Engineer: A methionine on one of the target's helices lies beneath the nanobody's CDR1 and CDR2. The target is a SiaC family regulatory phosphoprotein domain-containing protein from Persicobacter.

Target: MRFVGRSIPEDARAFFTKVTDWLKEYLENPAPTTRVIFQLEYMNTSSSKCFVDMLKMLEVVHQDATDVTLVWYYDEEDEDMEDTGEDFKNMFEFPVELRGVDDLLQRPFDL

Starting nanobody: QVQLVESGGGLVQAGGSLRLSCTASGRTLSDFVMAWFRQAPGKEREFLATVNTSGDMMYYMDSVKGRFTISRDKGKNTVYLQMDSLKPEDTAVYYCTAVDIYRKGGKYWGQGTQVTVSS

A model of the two together, with the target as the first chain:
């Protein structure tokens, strides 16, 4: 599961409805491991809460239904997104890996 | 700190229904993801269902999907597990859990309620 872009769309409810619908289907038969990958230039407060809520749902099932890992890619020069990634690392029981890069939106990582 | 108390367990015949309640004290559940687990004698704890903070996203394991429904009461700091079409293999101690969305290690458990399904 991968989130890539400059920001979440203005219609964040429609976006997160699609994400939650996909997650409901995925969790009916999850893979043994679940990698969540973030490649965002920006995250506003309302999107942050929605992501945290979703990630806490994954934490509940971590090691029971699937082993969860989060990979947080950020622009190596963007201290605000690095700090946000550190906050996420401190919020979850599953592993959170922070990776600073210089080509954040030029390609998907972890292919 | 949050304390969770389960209630509504008991003895029921196969095909019957029970509604479990989980009520919190100490803090409101508005910032918690809620879940139900069960543990049968001699078996490992089994995850059953979970619901997000707003109550609009739920997940169920295949063993209970279509028979069990998790829900939250927005005004009463309470989470429910409606259990329908109960089978003898549903016999277990049922546990409620609360997971704080803002804190690592903010997971709380109730003491459990016994559910016994007779044939």
């Amino acid at each position: 599961m991968r989130f890539v872009g400059r920001s979440i769309p203005e219609d964040a409810r429609a976006f997160f409805t699609k994400v939650t619908d996909w997650l409901k289907e995925y969790l009916e038969n999850p893979a043994p491991t679940t990698r969540v990958i973030f490649q965002l230039e920006y995250m506003n407060t309302s999107s942050s809460k929605c992501f945290v809520d979703m990630l806490k749902m994954l934490e509940v099932v971590h090691q029971d239904a699937t082993d969860v890992t989060l990979v947080w890619y950020y622009d190596e020069e963007d201290e605000d997104m690095e700090d946000t990634g550190e906050d996420f690392k401190n919020m979850f029981e599953f592993p959170v890996e922070l990776r600073g890069v210089d080509d954040l939106l030029q390609r998907p990582f972890d292919l | 700190q949050v304390q969770l108390v389960e209630s509504g367990g008991g003895l029921v015949q196969a095909g019957g229904s029970l509604r479990l309640s989980c009520t919190a004290s100490g803090r409101t559940l508005s910032d918690f993801v809620m879940a139900w687990f069960r543990q049968a004698p001699g078996k490992e704890r089994e995850f059953l269902a979970t619901v997000n903070t707003s109550g609009d996203m739920m997940y169920y394991m295949d063993s209970v999907k279509g028979r069990f429904t998790i829900s939250r009461d927005k005004g009463k700091n309470t989470v429910y597990l409606q259990m329908d079409s109960l089978k003898p293999e549903d016999t277990a101690v049922y546990y409620c859990t609360a997971v704080d969305i803002y804190r690592k290690g903010g997971k709380y458990w109730g003491q459990g309620t016994q559910v016994t399904v007779s044939s």

Analyst: That is the target's Met57, numbering each chain sequentially rather than by an antibody scheme. Nearby, CDR3 hydrogen-bonds to the target's Lys56 and Glu93. Every structure and binding change here is computed, not measured. Each variant is compared with the template, the best design so far.

Engineer: In the binder, Thr50 touches target Met57, and Gly105's backbone bonds to Glu93. Quick sanity check on p.Thr50Ile/p.Gly105Ser: gain, loss, or wash?

Analyst: A predicted gain, and this becomes the template. Ile50 reaches target Val60 as well as Met57, while Ser105 only grazes Glu93. A larger hydrophobic side chain plausibly suits that nonpolar patch, though neither mutation is tested alone.

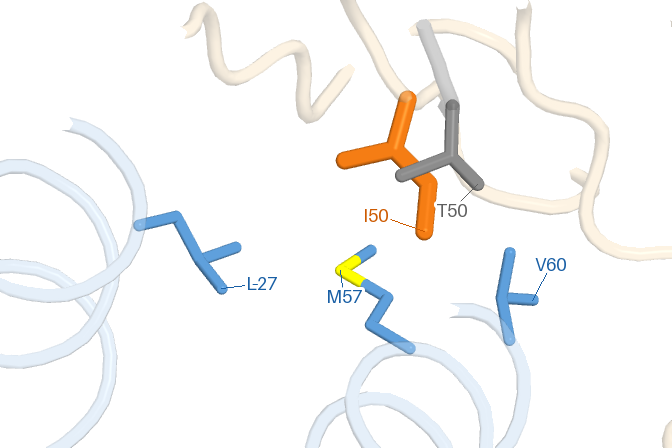
The p.Thr50Ile site near target Leu27, Met57 and Val60, with the old side chain gray, the new orange and target residues blue. These views use one predicted model apiece and draw its polar contacts as dashes; the discussion ignores those that don't recur across predictions.

Engineer: Binder Arg103 bonds to target Lys56 through its backbone, and Ser105 grazes Glu93. Verdict on p.Arg103Lys/p.Ser105His?

Analyst: Detrimental, as modelled. Lys103 keeps the bond and His105 remains marginal, so local contacts explain little. Elsewhere, binder Arg45 loses its salt bridge to target Asp64.

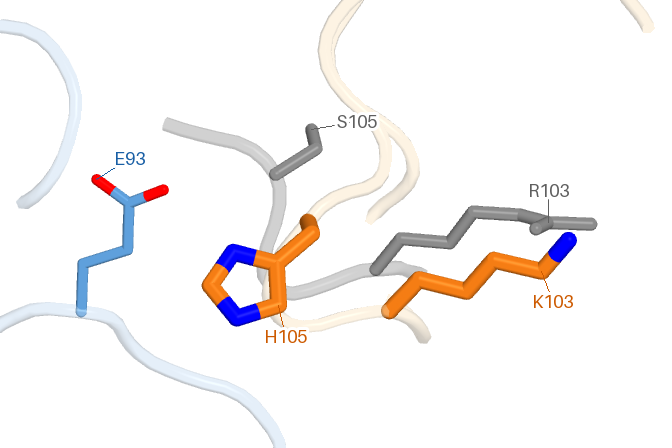
The p.Arg103Lys/p.Ser105His sites with target Glu93.

Engineer: Binder Tyr59 rests on target Leu23, Lys24, Leu27 and Met57, and Gly106's backbone bonds to Glu93. How would p.Tyr59Trp/p.Gly106Glu change engagement?

Analyst: It weakens predicted engagement. Trp59 adds target Thr20 and Leu58, but Glu106 makes no lasting contact. Replacing a flexible glycine with an acid near Glu93 may be the cost.

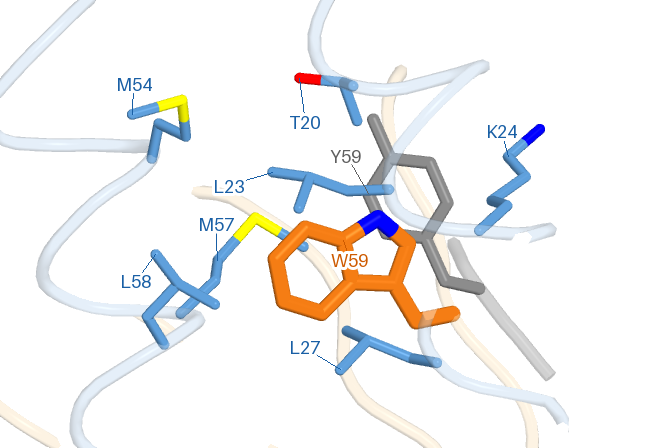
The p.Tyr59Trp site among target Thr20, Leu23, Lys24, Leu27, Met57 and Leu58.

Engineer: Binder Ser105 skims Glu93, while Lys107 bonds to the backbone of target Val60 and His62 and pairs with Asp64. Could p.Ser105Arg/p.Lys107Val give a tighter hold?

Analyst: No, the predicted hold stays similar, and the template stands. The pose shifts, Arg105 forms a salt bridge with Glu93, and Val107 loses contact. One charge pair may offset the other.

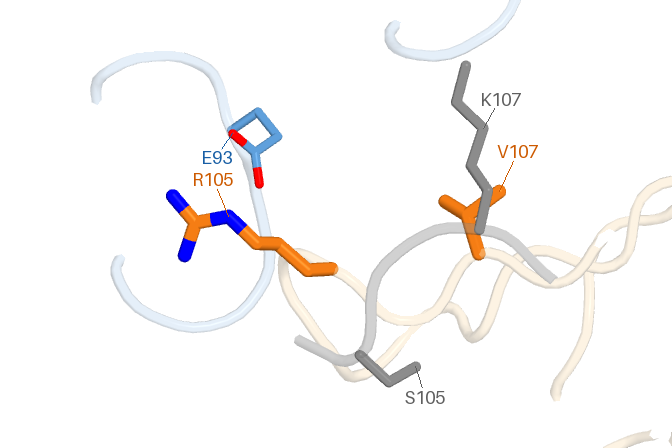
The p.Ser105Arg/p.Lys107Val sites with target Glu93, the old binder overlaid on the new pose.

Engineer: Binder Tyr59 covers the patch around target Leu23, and Val99 lies against target Glu59 and Val60. Is binding impaired by p.Tyr59Glu/p.Val99Gly?

Analyst: Yes, heavily, in the prediction. The binder's new Glu59 bonds to the backbone of target Lys24 but gives up Leu23 and Met57, and Gly99 hardly reaches anything. Both mutations remove hydrophobic packing, the likely cause.

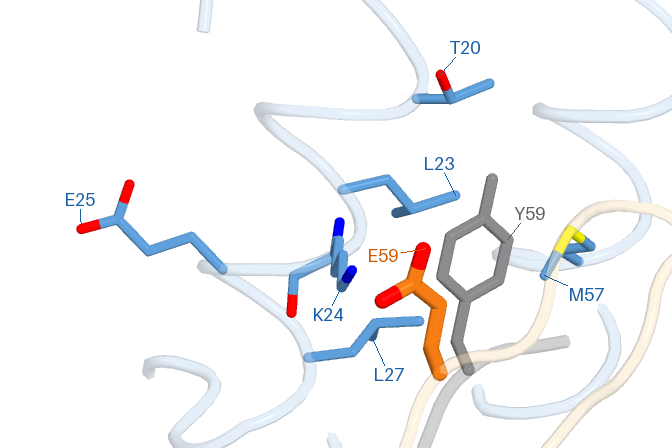
The p.Tyr59Glu site near target Leu23, Lys24, Leu27 and Met57.

Engineer: With those same contacts at stake, does p.Tyr59Asn/p.Val99Asp leave the target bound more firmly?

Analyst: No, far less firmly, as computed. Asn59 bonds to the backbone of target Leu23 and Lys24 but leaves Met57. Asp99 pairs with target Lys56, yet sits near the like-charged Glu59. New polar bonds apparently cannot repay the lost nonpolar cover.

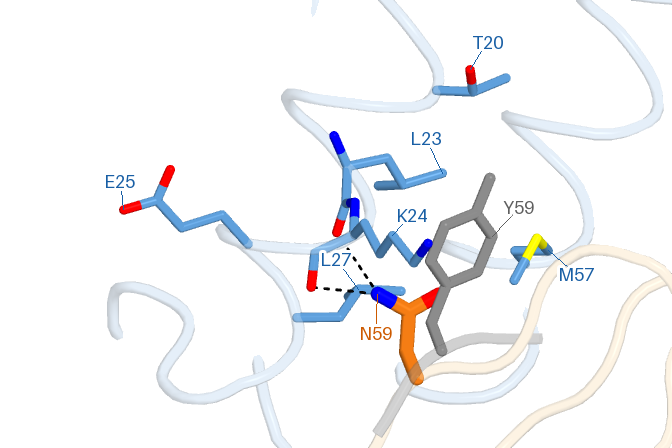
The p.Tyr59Asn site near target Leu23, Lys24, Leu27 and Met57.

Engineer: Binder Ile50 touches target Met57 and Val60, and Lys104 lies along Asn90 through Glu93. Is p.Ile50Thr/p.Lys104Arg a gain, loss, or wash?

Analyst: A predicted loss. Arg104 adds a bond to target Phe92's backbone and a salt bridge with Glu93, but Thr50 lets go of Val60. This suggests that the isoleucine matters more than those additions.

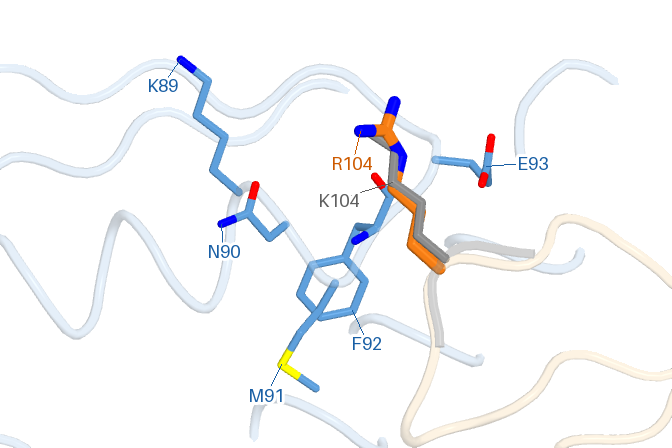
The p.Lys104Arg site beside target Asn90, Met91, Phe92 and Glu93.

Engineer: Binder Val99 meets target Glu59 and Val60, and Ile101 meets Val52 and Lys56. Verdict on p.Val99Gln/p.Ile101Trp?

Analyst: Strongly detrimental in the prediction. No reliable pose emerges, so there are no new contacts to interpret. Two larger side chains may crowd CDR3 against the helix.

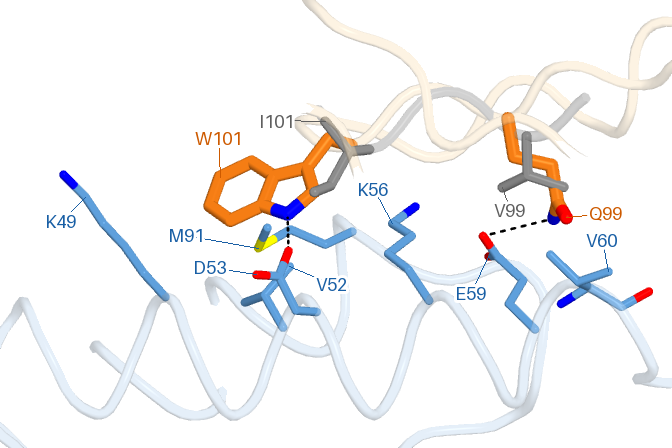
The p.Val99Gln/p.Ile101Trp sites near target Val52, Lys56, Glu59 and Val60.

Engineer: Binder Ile50 spans target Met57 and Val60, and Ser105 brushes Glu93. How would p.Ile50Val/p.Ser105Pro change engagement?

Analyst: Modelled engagement weakens. Val50 keeps both partners, Pro105 has no steady one, and binder Tyr59 slips off target Leu23 and Met57. Valine may fill the space less well, or proline may distort the loop.

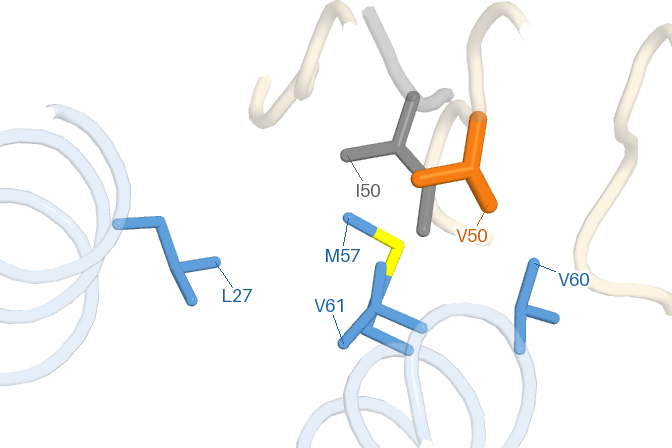
The p.Ile50Val site near target Leu27, Met57, Val60 and Val61.

Engineer: Binder Tyr59 sits on target Leu23, Lys24, Leu27 and Met57, with Ser105 at Glu93's edge. Could p.Tyr59Trp/p.Ser105Gln tighten the hold?

Analyst: No, the expected hold is about the same, so neither is kept. Trp59 trades target Lys24 and Leu27 for Thr20 and Val61, and Gln105 makes no stable contact. A larger ring seems tolerable here, with no evident advantage.

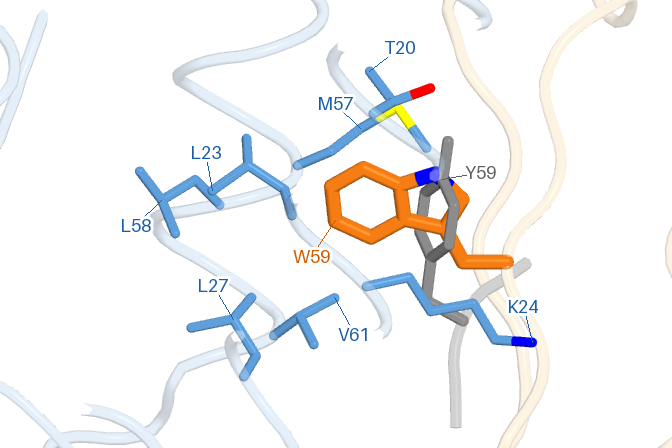
The p.Tyr59Trp site among target Thr20, Leu23, Lys24, Leu27, Met57 and Val61.

Engineer: Binder Met58 has no regular partner, and Ile101 touches target Val52 and Lys56. Is binding impaired by p.Met58Thr/p.Ile101Phe?

Analyst: Not at all; predicted binding is enhanced, and both enter the template. Phe101 keeps those partners and adds target Asp53, while Thr58 just brushes Lys24. The flat ring probably covers more of the helix, though the threonine may contribute.

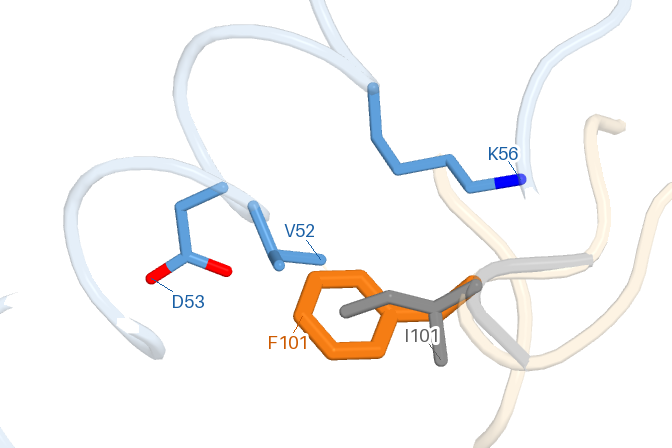
The p.Ile101Phe site against target Val52, Asp53 and Lys56.

Engineer: Binder Asn52 touches target Met57, as does Tyr59, along with Leu23, Lys24 and Leu27. Does p.Asn52Tyr/p.Tyr59Val leave the target bound more firmly?

Analyst: No, less firmly, by prediction. Tyr52 gains a hydrogen bond to target Asp53, but Val59 retains only Lys24 and Leu27. Hydrophobicity alone may not suffice at this position without a ring's reach.

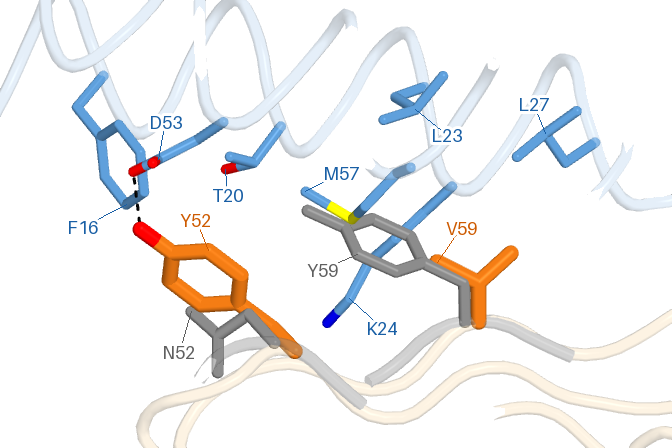
The p.Asn52Tyr/p.Tyr59Val sites near target Leu23, Lys24, Leu27, Asp53 and Met57.

Engineer: Binder Ala35 scarcely reaches target Val60, and Asp100's backbone bonds to Lys56. Quick check on p.Ala35Ile/p.Asp100Thr: gain, loss, or wash?

Analyst: A large predicted loss, with no trustworthy pose. Isoleucine might overfill a tight space, or the aspartate might support CDR3's shape, but no contacts settle it.

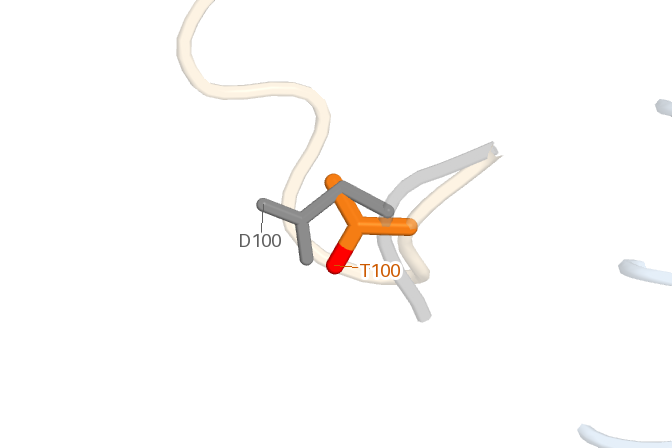
The p.Asp100Thr site, overlaid on the template's pose, with no target residue close enough to draw.

Engineer: Binder Val99 rests on target Glu59 and Val60, and Phe101 on Val52, Asp53 and Lys56. Verdict on p.Val99Ser/p.Phe101Glu?

Analyst: Severely detrimental, as modelled. Ser99 only skims Val60, and Glu101 loses the ring's packing while placing a negative charge near target Asp53. Repulsion probably compounds the lost hydrophobic contact.

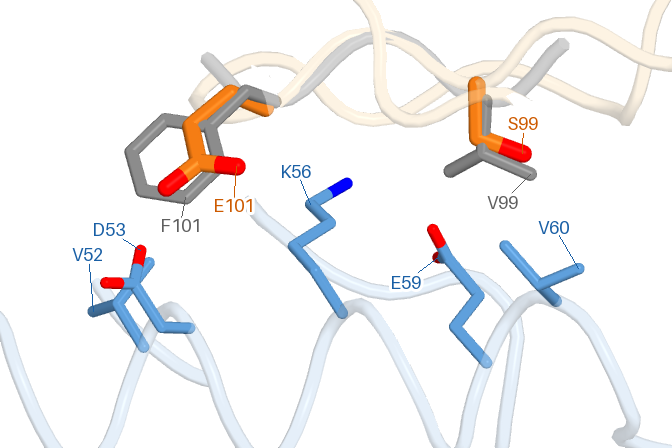
The p.Val99Ser/p.Phe101Glu sites near target Val52, Asp53, Lys56, Glu59 and Val60.

Engineer: The binder's own Met57 touches target Thr20, and Lys107 engages Val60, His62 and Asp64. How would p.Met57Asn/p.Lys107Arg change engagement?

Analyst: It strengthens predicted engagement, giving a new template. Asn57 keeps Thr20 and adds a hydrogen bond to target Lys24. Arg107 retains the Val60 backbone bond and Asp64 salt bridge, but drops His62. An amide plausibly suits its polar neighbors, though the credit cannot be divided.

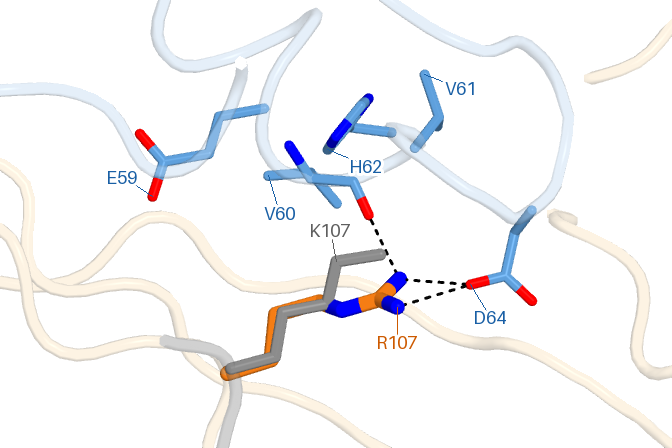
The p.Lys107Arg site near target Val60, His62 and Asp64.

Engineer: Binder Tyr59 still covers target Leu23, Lys24, Leu27 and Met57, and Ser105's backbone now bonds to Glu93. Could p.Tyr59Trp/p.Ser105Tyr give a tighter hold?

Analyst: No, a much looser predicted hold. Trp59 adds target Leu58, but binder Asn57 loses Lys24. Tyr105 leans on Glu93, and the backbone bonds to it from binder positions 105 and 106 disappear. Since tryptophan is tolerated in an earlier template, I suspect the tyrosine or a poor fit between Trp59 and Asn57.

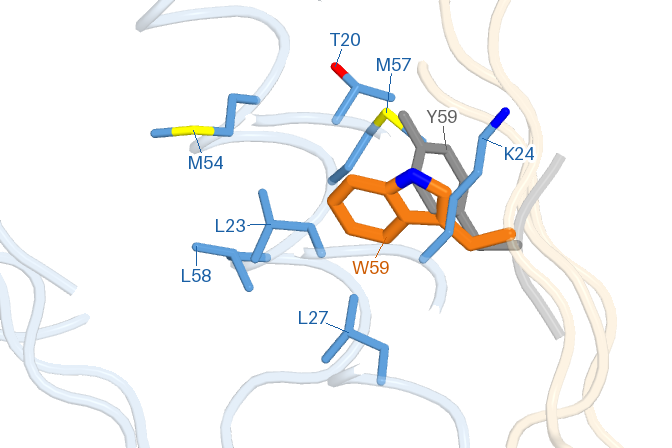
The p.Tyr59Trp site among target Leu23, Lys24, Leu27, Met57 and Leu58.

Engineer: Binder Val33 sits on target Met57 and Val60, and Gly106's backbone bonds to Glu93. Is binding impaired by p.Val33Trp/p.Gly106Lys?

Analyst: Yes, badly, according to the prediction, and no dependable pose remains. Tryptophan may be too bulky for the center of the interface, and the loop may need its glycine.

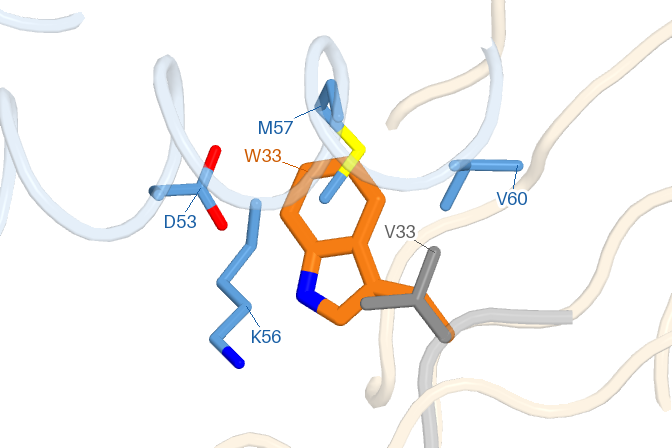
The p.Val33Trp site near target Asp53, Lys56, Met57 and Val60, overlaid on the template's pose.

Engineer: Which design comes out best?

Analyst: The one carrying p.Thr50Ile/p.Met57Asn/p.Met58Thr/p.Ile101Phe/p.Gly105Ser/p.Lys107Arg. It is predicted to bind far better than the start, with a confidently modelled interface.

Final nanobody: QVQLVESGGGLVQAGGSLRLSCTASGRTLSDFVMAWFRQAPGKEREFLAIVNTSGDNTYYMDSVKGRFTISRDKGKNTVYLQMDSLKPEDTAVYYCTAVDFYRKSGRYWGQGTQVTVSS

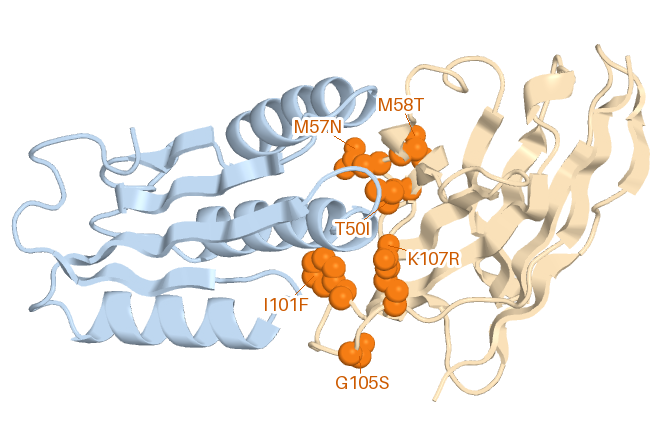
The final complex, with the target pale blue, the binder pale orange and side chains differing from the start as orange spheres.

Engineer: What does this target want from a binder?

Analyst: The predictions favor medium-sized hydrophobic side chains over the target's Met57 and Val60, supplied by binder Val33, Ile50 and Val99. Two aromatic rings flank them: Tyr59 on the target's Leu23 and Leu27 patch, and Phe101 on Val52, Asp53 and Lys56.

Around that core, they favor binder Asn57 bonding to target Lys24, and positive residues facing acids: binder Arg45 and Arg107 at Asp64, and Lys65 at Glu28. CDR3 holds target Lys56 and Glu93 through backbone hydrogen bonds, apparently helped by small residues at binder positions 105 and 106.

Because the mutations come in pairs, the warnings are inferences. The predictions argue against small or polar replacements at binder positions 59 and 99, acids near the target's Asp53, Glu59 or Glu93, and extra bulk at binder positions 33 and 35.